Tuning a minibinder against WtpC

WtpC is the ATP-binding subunit of an ABC transporter that imports molybdate and tungstate.

The target sequence is: MLQIKNLSKKYKNLTVLDDINLEVADCEFVCILGPSGCGKTTLLRIIAGLEEPTSGTLSMNHKTIKGITPEIGMVFQEYTLFPWRNILDNAIFGLEMQGVDKNTAISKARKYLRAIGLDQFEKNYPHELSGGMKQRVAILRALLLNPQLLLMDEPFGALDAQTRNQLQSELLRIWSKDKKTVLFITHSVDEAVYLADKIVLFTARPARIKQIFNINLPRPRDRTSTNANKLRSQILKTLGAEL

The site is a largely hydrophobic stretch of the target. L50, I68, P70 and F76 line one side, F93, G94, M97 and L145 form a neighboring patch, and a loop presents F82, P83 and W84. Charged residues such as R45, E71, E78 and R85 sit around the edges.

The starting minibinder has 76 residues: MKDYEFSPNEFYEQYLLFQLFLPHLRRNAKPEDKKQVRKFEKQLKKIKFDKPPNGENYSQLIELIKSIEKFVKERN

This is the structural model for those sequences.
Amino acid sequence: MLQIKNLSKKYKNLTVLDDINLEVADCEFVCILGPSGCGKTTLLRIIAGLEEPTSGTLSMNHKTIKGITPEIGMVFQEYTLFPWRNILDNAIFGLEMQGVDKNTAISKARKYLRAIGLDQFEKNYPHELSGGMKQRVAILRALLLNPQLLLMDEPFGALDAQTRNQLQSELLRIWSKDKKTVLFITHSVDEAVYLADKIVLFTARPARIKQIFNINLPRPRDRTSTNANKLRSQILKTLGAEL
Amino acid sequence: MKDYEFSPNEFYEQYLLFQLFLPHLRRNAKPEDKKQVRKFEKQLKKIKFDKPPNGENYSQLIELIKSIEKFVKERN
Repeated sequence: MLQIKNLSKKYKNLTVLDDINLEVADCEFVCILGPSGCGKTTLLRIIAGLEEPTSGTLSMNHKTIKGITPEIGMVFQEYTLFPWRNILDNAIFGLEMQGVDKNTAISKARKYLRAIGLDQFEKNYPHELSGGMKQRVAILRALLLNPQLLLMDEPFGALDAQTRNQLQSELLRIWSKDKKTVLFITHSVDEAVYLADKIVLFTARPARIKQIFNINLPRPRDRTSTNANKLRSQILKTLGAEL
Repeated sequence: MKDYEFSPNEFYEQYLLFQLFLPHLRRNAKPEDKKQVRKFEKQLKKIKFDKPPNGENYSQLIELIKSIEKFVKERN
């Protein structure tokens, strides 16, 4: 239920986003795909309230988004964990900010830590974890806030292919149990085809929406199916025209 | 509490993360505490980003984080 209308962003004379119009339905998993540096991160930051648009409007559930709202969660590209907190304390941070009883917050976090295979690492600190492990904790922390909209900025971009594929499958498993509205930025066509209900393809800067692909592949998705390969090829051809 | 040395990217990420989490604290704080949380939000917005990793702005962020952590801990 996110609505973006006539959204533009300029930095002095440089236009980064140009007249973006997009709707994201409730419980929809939307991937934004486009060339590196095209403005995808700028769009996410505007939706999160971390930057102001130059013009246009944003609303969620028919209510104008102004500034940072607690209903929107975000997962950053760079594993934003607190180095002075152990993994359990990182996971519960948002619940503590919401005033949730500490024992309740710990119980909720432990359930999720077991589900993602990190229950043995509660007392460890971020520097003792792999990038993939840190990213699981960051995603878990964001999910524990129970946001209406979850923004993800290339959350698997720094991971090797095998770890990335594993985390993609985990994310969908978690998402299928309690479908959140998701806006997921990637530059990987494979990732977008595997994850998304809808792929929004951006042009090179200044970013415009070039095309929207509705993905009808059943879940769980076979990365190697004929239908997945055909869709991937179509998207790559359209993306290549933007290079 | 032990001082941490942040890279410029880590410093910016910590800043963004607290920007995103402080509204949760403000929404759920008792009425008498909301003014203090708005003060935290204002203090955070005033921190400037510099390239040196251990500049005065890092000290400002670390001290603000310690104050927020103490505030949250005292609420139980």

Its first helix lies along the site, while its third helix and N-terminal loop meet the target's W84. Every structure and binding effect described here is a computational prediction, not a measurement. Each design mutates the incumbent, the best binder so far, and its mutations carry forward only if it takes over that role.

The first design changes L to Y at position 16 and N to K at position 76, which is expected to weaken the complex greatly. In the first helix, L16 rests on the target's L50 and F76. Tyrosine keeps both and reaches R45, but binder L17 loses the target's T80 and F21 loses R141. The bulky ring may unsettle the helix, though the barely engaged tail changes too.

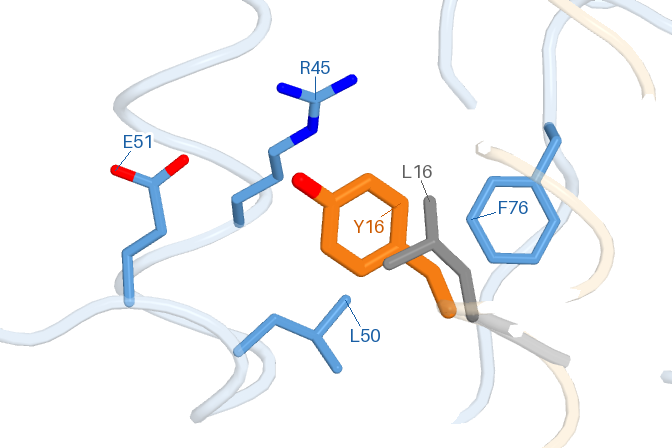
L to Y at position 16 beside the target's R45, L50 and F76, with the old side chain gray, the new one orange and target residues blue. Throughout, dashed lines are the polar contacts of just the one model drawn; only those that persist from model to model count as bonds in the text.

The variant with R to S at position 27 and I to Y at position 65 is a weaker predicted binder than the incumbent. Serine gives up arginine's salt bridge to the target's E71 and its packing on P70. In the third helix, tyrosine adds hydrogen bonds to the target's W84 and R85, but binder E69 loses its own to W84, so the gain may be partly an exchange.

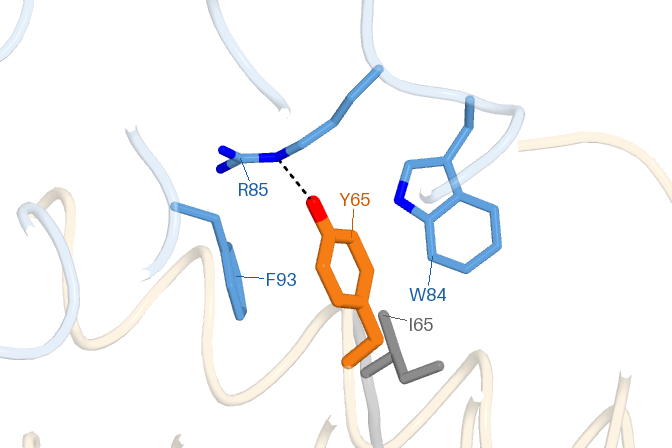
I to Y at position 65, with the target's W84, R85 and F93.

With Y to L at position 4 and H to E at position 24, the binder is modelled to bind about as strongly as the incumbent, which stays. Leucine still touches the target's P83 and W84 but cannot hydrogen bond to the P83 backbone. Glutamate retains only P70 from histidine's contacts with the target's P70, M97, Q98 and L145. These losses would suggest a larger cost than appears.

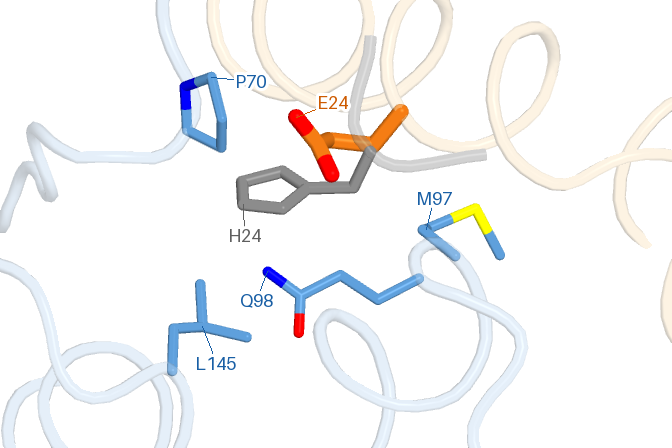
H to E at position 24, with the target's P70, M97, Q98 and L145.

Changing L to I at position 20 and E to D at position 69 is expected to leave the complex essentially unchanged. Isoleucine keeps the target's L50 and F76 and adds M74. Aspartate, though shorter, preserves the hydrogen bond to the target's W84 and the salt bridge to R85. Both retain the original chemistry, which probably explains the tie.

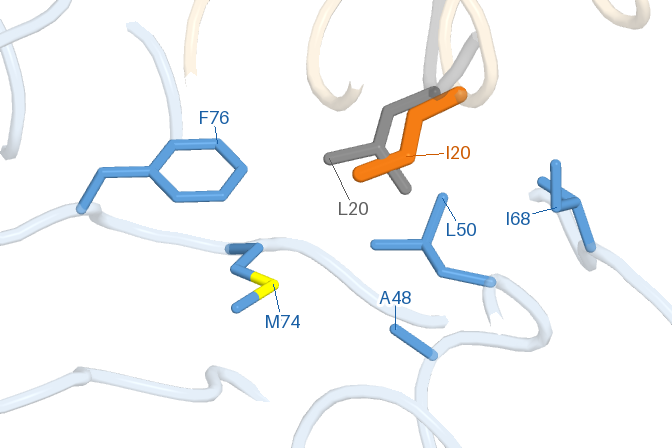
L to I at position 20, with the target's L50, M74 and F76.

The variant with F to L at position 6 and L to V at position 20 is predicted to be a weaker binder. F6 lies against the target's P83 and W84, whereas leucine only grazes P83. Valine keeps the target's L50 but falls short of F76. Both remain hydrophobic, so lost reach is the likely problem.

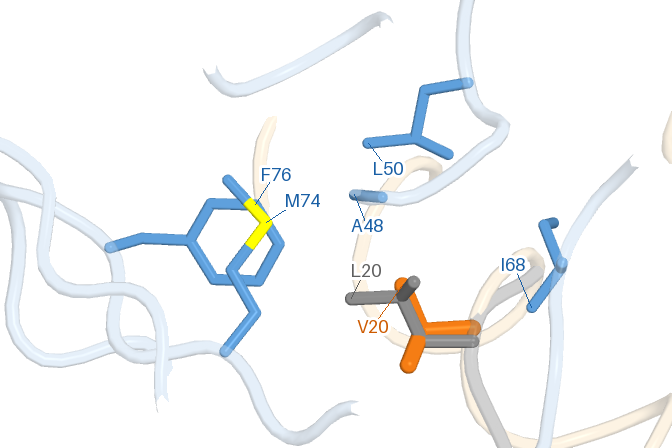
L to V at position 20, with the target's L50, M74 and F76.

Next come L to R at position 16, F to L at 21, L to F at 25 and N to L at 28. This binder is computed to bind far more weakly, and no reliable complex emerges. In the incumbent, F21 nestles among the target's F93, G94, M97, R141 and L145, with L25 on M97 and N28 on Q98. Shrinking that ring could hurt, as could placing a charge against the target's L50 and F76.

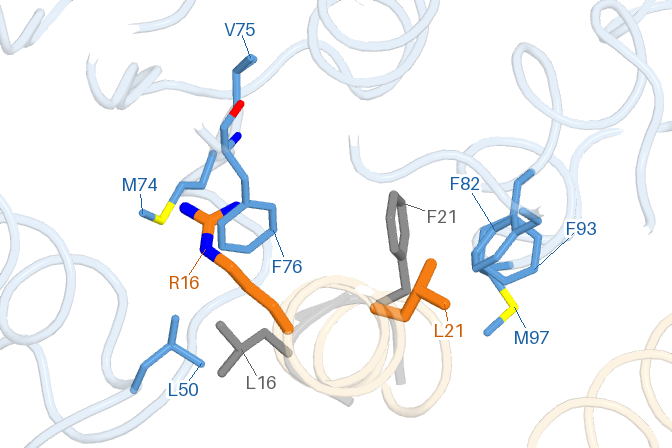
L to R at 16 and F to L at 21, laid onto the incumbent's pose near the target's L50, F76, F93 and M97.

Combining F to M at position 6, F to D at 18, F to V at 21 and L to D at 25 is expected to weaken the complex severely. Its placement is uncertain, but the incumbent offers a clue: F18 meets the target's F82, W84 and F93, and L25 meets M97. Aspartate would be costly to bury against either surface, and positions 6 and 21 lose their rings as well.

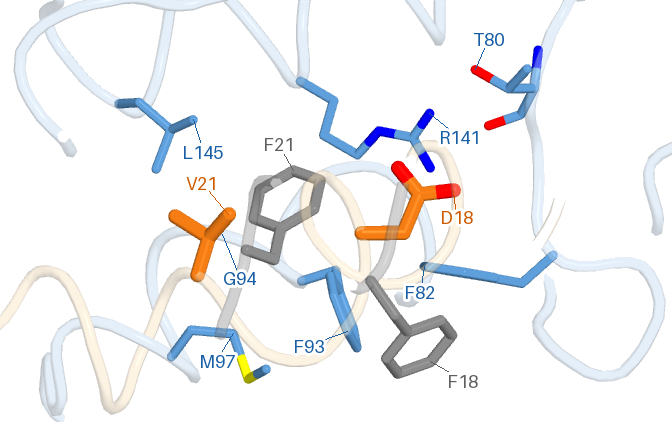
F to V at 21 and F to D at 18, laid onto the incumbent's pose near the target's F82, F93 and M97.

The variant with P to V at position 23 and I to V at position 62 is a stronger predicted binder and becomes the incumbent. Valine 23 keeps proline's contacts with the target's I68 and P70 and adds T69. It also restores a backbone NH, which may steady the first helix. In the third helix, V62 settles on the target's W84, where isoleucine had no lasting contact. Either mutation could be responsible.

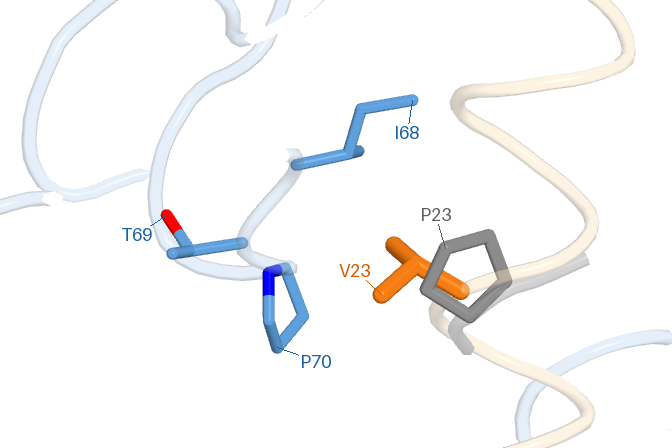
P to V at position 23, with the target's I68, T69 and P70.

With Q to D at position 19 and F to G at position 21, the binder is modelled to bind far more weakly than this new incumbent. Aspartate touches the target's I68 in place of L50. Glycine merely brushes the target's M97, abandoning the ring's contacts with F82, F93, G94, R141 and L145. The emptied patch and a floppier helix are plausible causes.

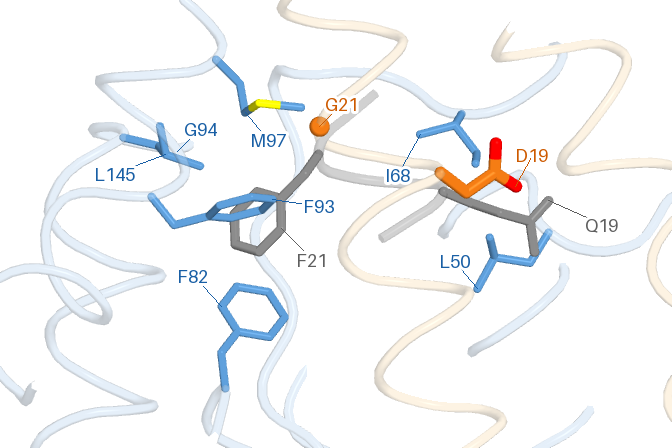
F to G at 21 and Q to D at 19, with the target's L50, I68, F93 and M97.

Changing E to L at position 13, L to K at 17, F to N at 21 and R to I at 27 is expected to weaken the complex sharply, and it yields no dependable pose. Leucine cannot make E13's hydrogen bond to the target's E78 backbone, nor isoleucine R27's salt bridge to E71. Lysine and asparagine would also bring polar groups to the target's F76 and F93, probably a poor match.

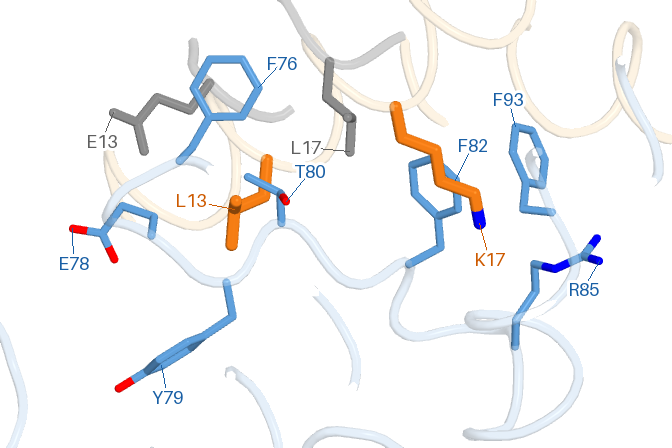
E to L at 13 and L to K at 17, laid onto the incumbent's pose near the target's F76, E78 and T80.

The variant with Y to R at position 4 and I to R at position 68 is a much weaker predicted binder, with no trustworthy placement. Y4 has no stable target contact in this incumbent, whereas the binder's I68 leans on the target's M97. That makes position 68 the likelier culprit, since a long, charged side chain fits poorly where an aliphatic one is tucked in.

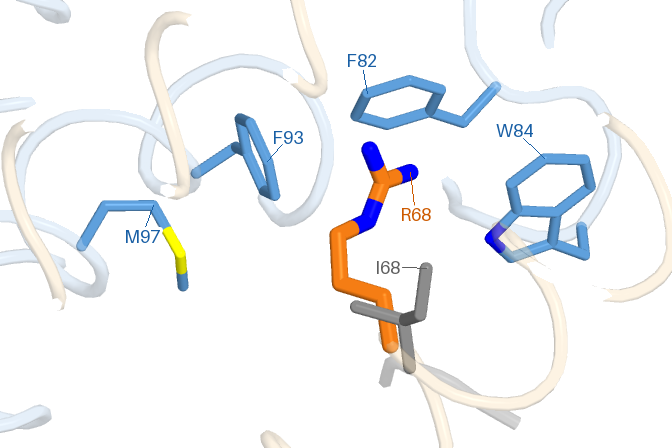
I to R at binder position 68, with the target's F82, W84, F93 and M97.

With E to L at position 13, L to P at 16, F to M at 21 and I to L at 68, the binder is computed to bind more weakly. L13 still meets the target's F76 and E78 but lacks the backbone hydrogen bond. P16 loses the target's R45 and may strain the helix. Binder L68 keeps the target's M97, and M21 covers F93, G94, M97 and R141, suggesting that methionine can partly stand in for the ring.

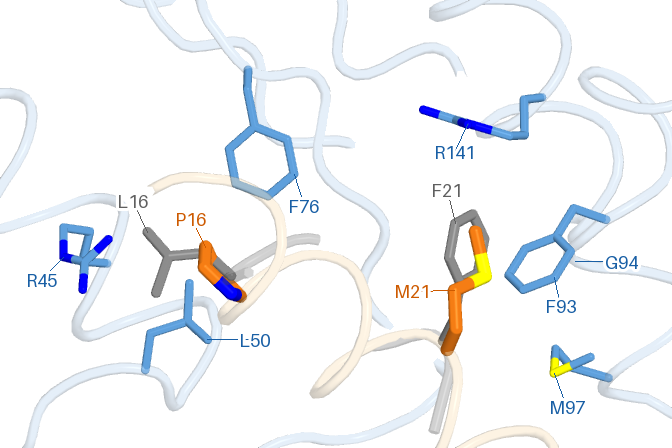
F to M at 21 and L to P at 16, with the target's L50, F76, F93 and M97.

Changing Q to R at position 14, L to I at 16, L to F at 17 and F to L at 21 is expected to weaken the complex greatly. No convincing pose results. In the incumbent, Q14 hydrogen bonds to the target's L81 backbone, while L16 and L17 share F76. The new residues at 16, 17 and 21 are all still hydrophobic, so shape may matter as much as greasiness.

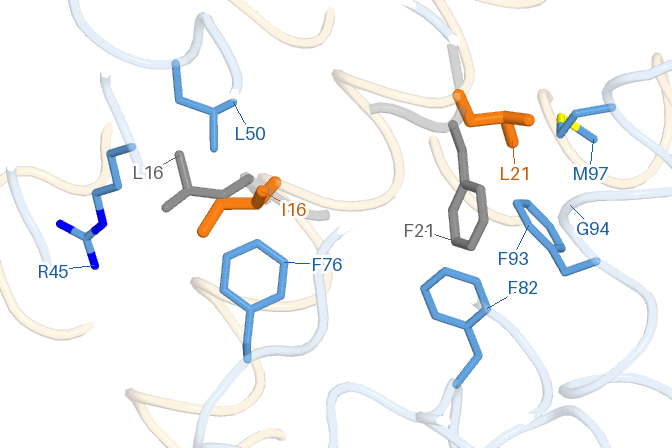
F to L at 21 and L to I at 16, laid onto the incumbent's pose near the target's L50, F76 and F93.

The variant with Y to I at position 12, L to P at 17, H to Q at 24 and N to H at 28 is predicted to be far weaker. The binder shifts on the site. Position 12 lets go of the target's R45, position 17 leaves F76, and Q24 only skims M74, although H28 reaches M97, Q98 and L145. A proline in mid-helix could well drive the rearrangement.

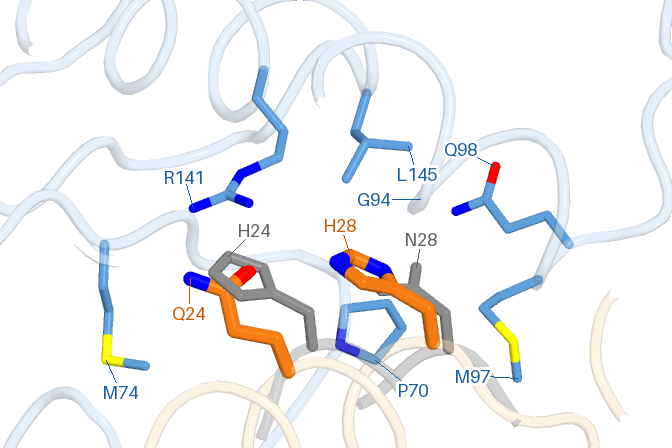
H to Q at 24 and N to H at 28, with the incumbent laid onto the new pose near the target's P70, M97 and Q98.

With E to Q at position 13, F to L at 21, R to E at 27 and E to N at 69, the binder is modelled to bind far more weakly and finds no clear pose. Glutamine could ease the repulsion between E13 and the target's D153. However, E27 would face the target's like-charged E71, N69 cannot form a salt bridge with R85, and position 21 again loses its ring.

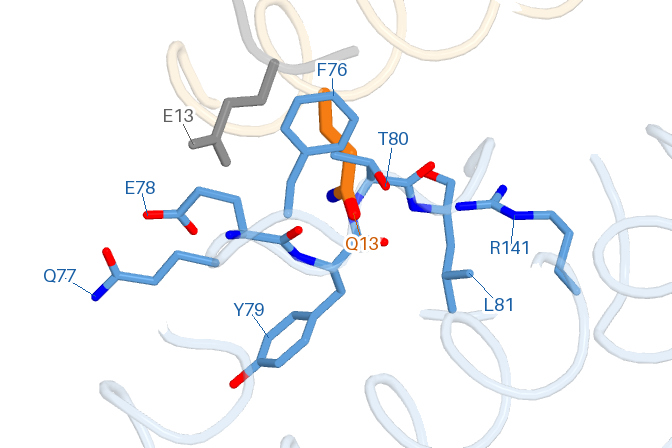
E to Q at position 13, laid onto the incumbent's pose near the target's F76, E78 and T80.

Changing Y to K at position 15, L to M at 16, N to H at 28 and I to V at 68 is expected to strengthen the complex, and this design becomes the incumbent. Position 15 stays clear of the target. M16 keeps the target's R45, L50 and F76, H28 keeps Q98, and V68 keeps M97. Flexible methionine may fit more comfortably, but the contacts do not explain the gain.

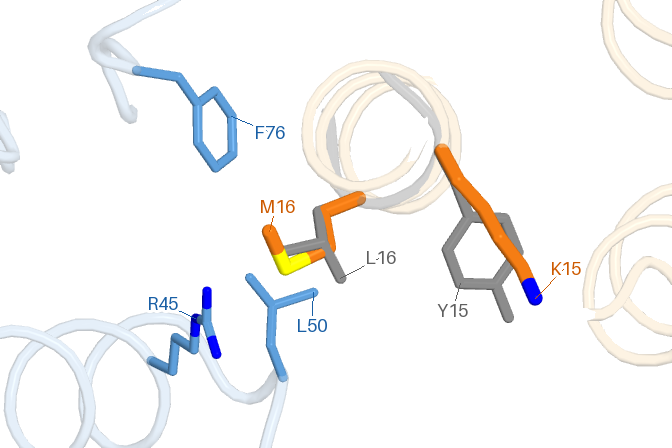
L to M at 16 and Y to K at 15, with the target's R45, L50 and F76.

The variant with E to Q at position 10, H to Q at 24, R to V at 27 and P to E at 31 is much like the incumbent in predicted binding and is not kept. Q10 replaces a like-charge approach to the target's E78 with a hydrogen bond. Q24 still hydrogen bonds to the target's Q98 and adds the P70 backbone. V27 forfeits the salt bridge to the target's E71, and position 31 stays off the interface. Gains and losses may cancel.

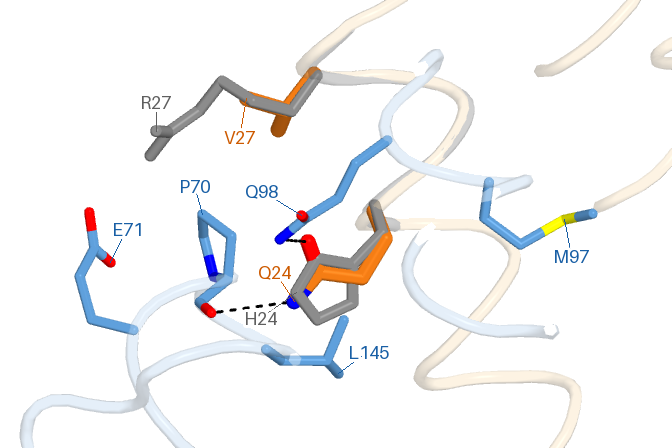
H to Q at 24 and R to V at 27, with the target's P70, E71 and Q98.

With E to Q at position 10, Q to K at 19, H to Q at 24 and K to L at 66, the binder is computed to bind about as strongly as the incumbent. Q10 lies against the target's E78 and Y79, and Q24 again bonds to Q98 and the P70 backbone. K19 keeps the target's I68 but loses L50, while L66 rests on W84 as lysine did. These positions appear tolerant, and the incumbent stays.

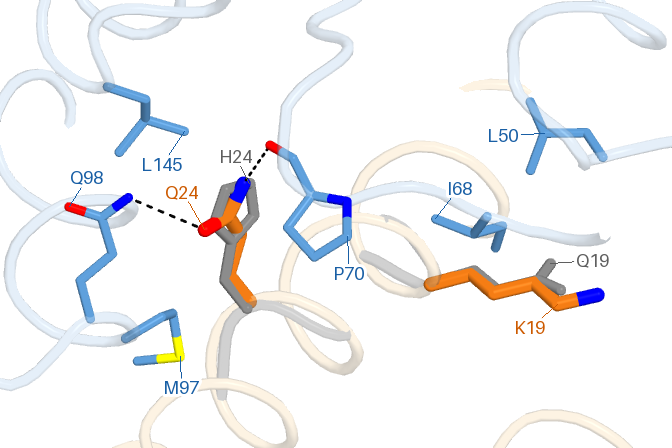
H to Q at 24 and Q to K at 19, with the target's L50, I68, P70 and Q98.

The best design overall carries K15, M16, V23, H28, V62 and V68. It is predicted to bind far better than the start, with a confidently modelled interface.

Its sequence is: MKDYEFSPNEFYEQKMLFQLFLVHLRRHAKPEDKKQVRKFEKQLKKIKFDKPPNGENYSQLVELIKSVEKFVKERN

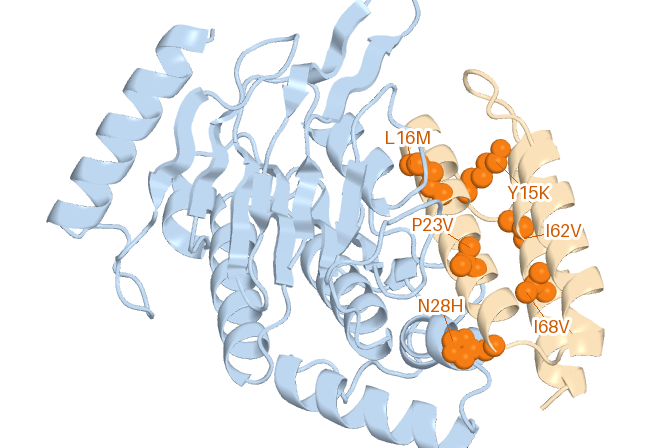
The final complex, with the target pale blue, the binder pale orange and side chains that differ from the start as orange spheres.

For this target, the predictions favor an unbroken first helix with a well-fitted hydrophobic face. Keep phenylalanine at binder position 21, against the target's F93, G94 and M97: every design replacing it fares worse, although each carries other mutations too. Around the target's L50 and F76, the preference is for methionine or leucine at 16, leucine at 17, and leucine or isoleucine at 20. F18 and L25 extend that face, and V23 suits the target's I68 and P70.

From the third helix, the models favor aliphatic residues at 62, 65 and 68 for the target's W84 and M97, and an acid at 69 for R85. At the polar edges, the best design has binder E13 and Q14 hydrogen bonding to the target's backbone, and R27 pairing with E71. Positions 10, 24 and 27 allow some latitude. The predictions argue against charges on the hydrophobic face, smaller side chains that lose their reach, and proline within the first helix.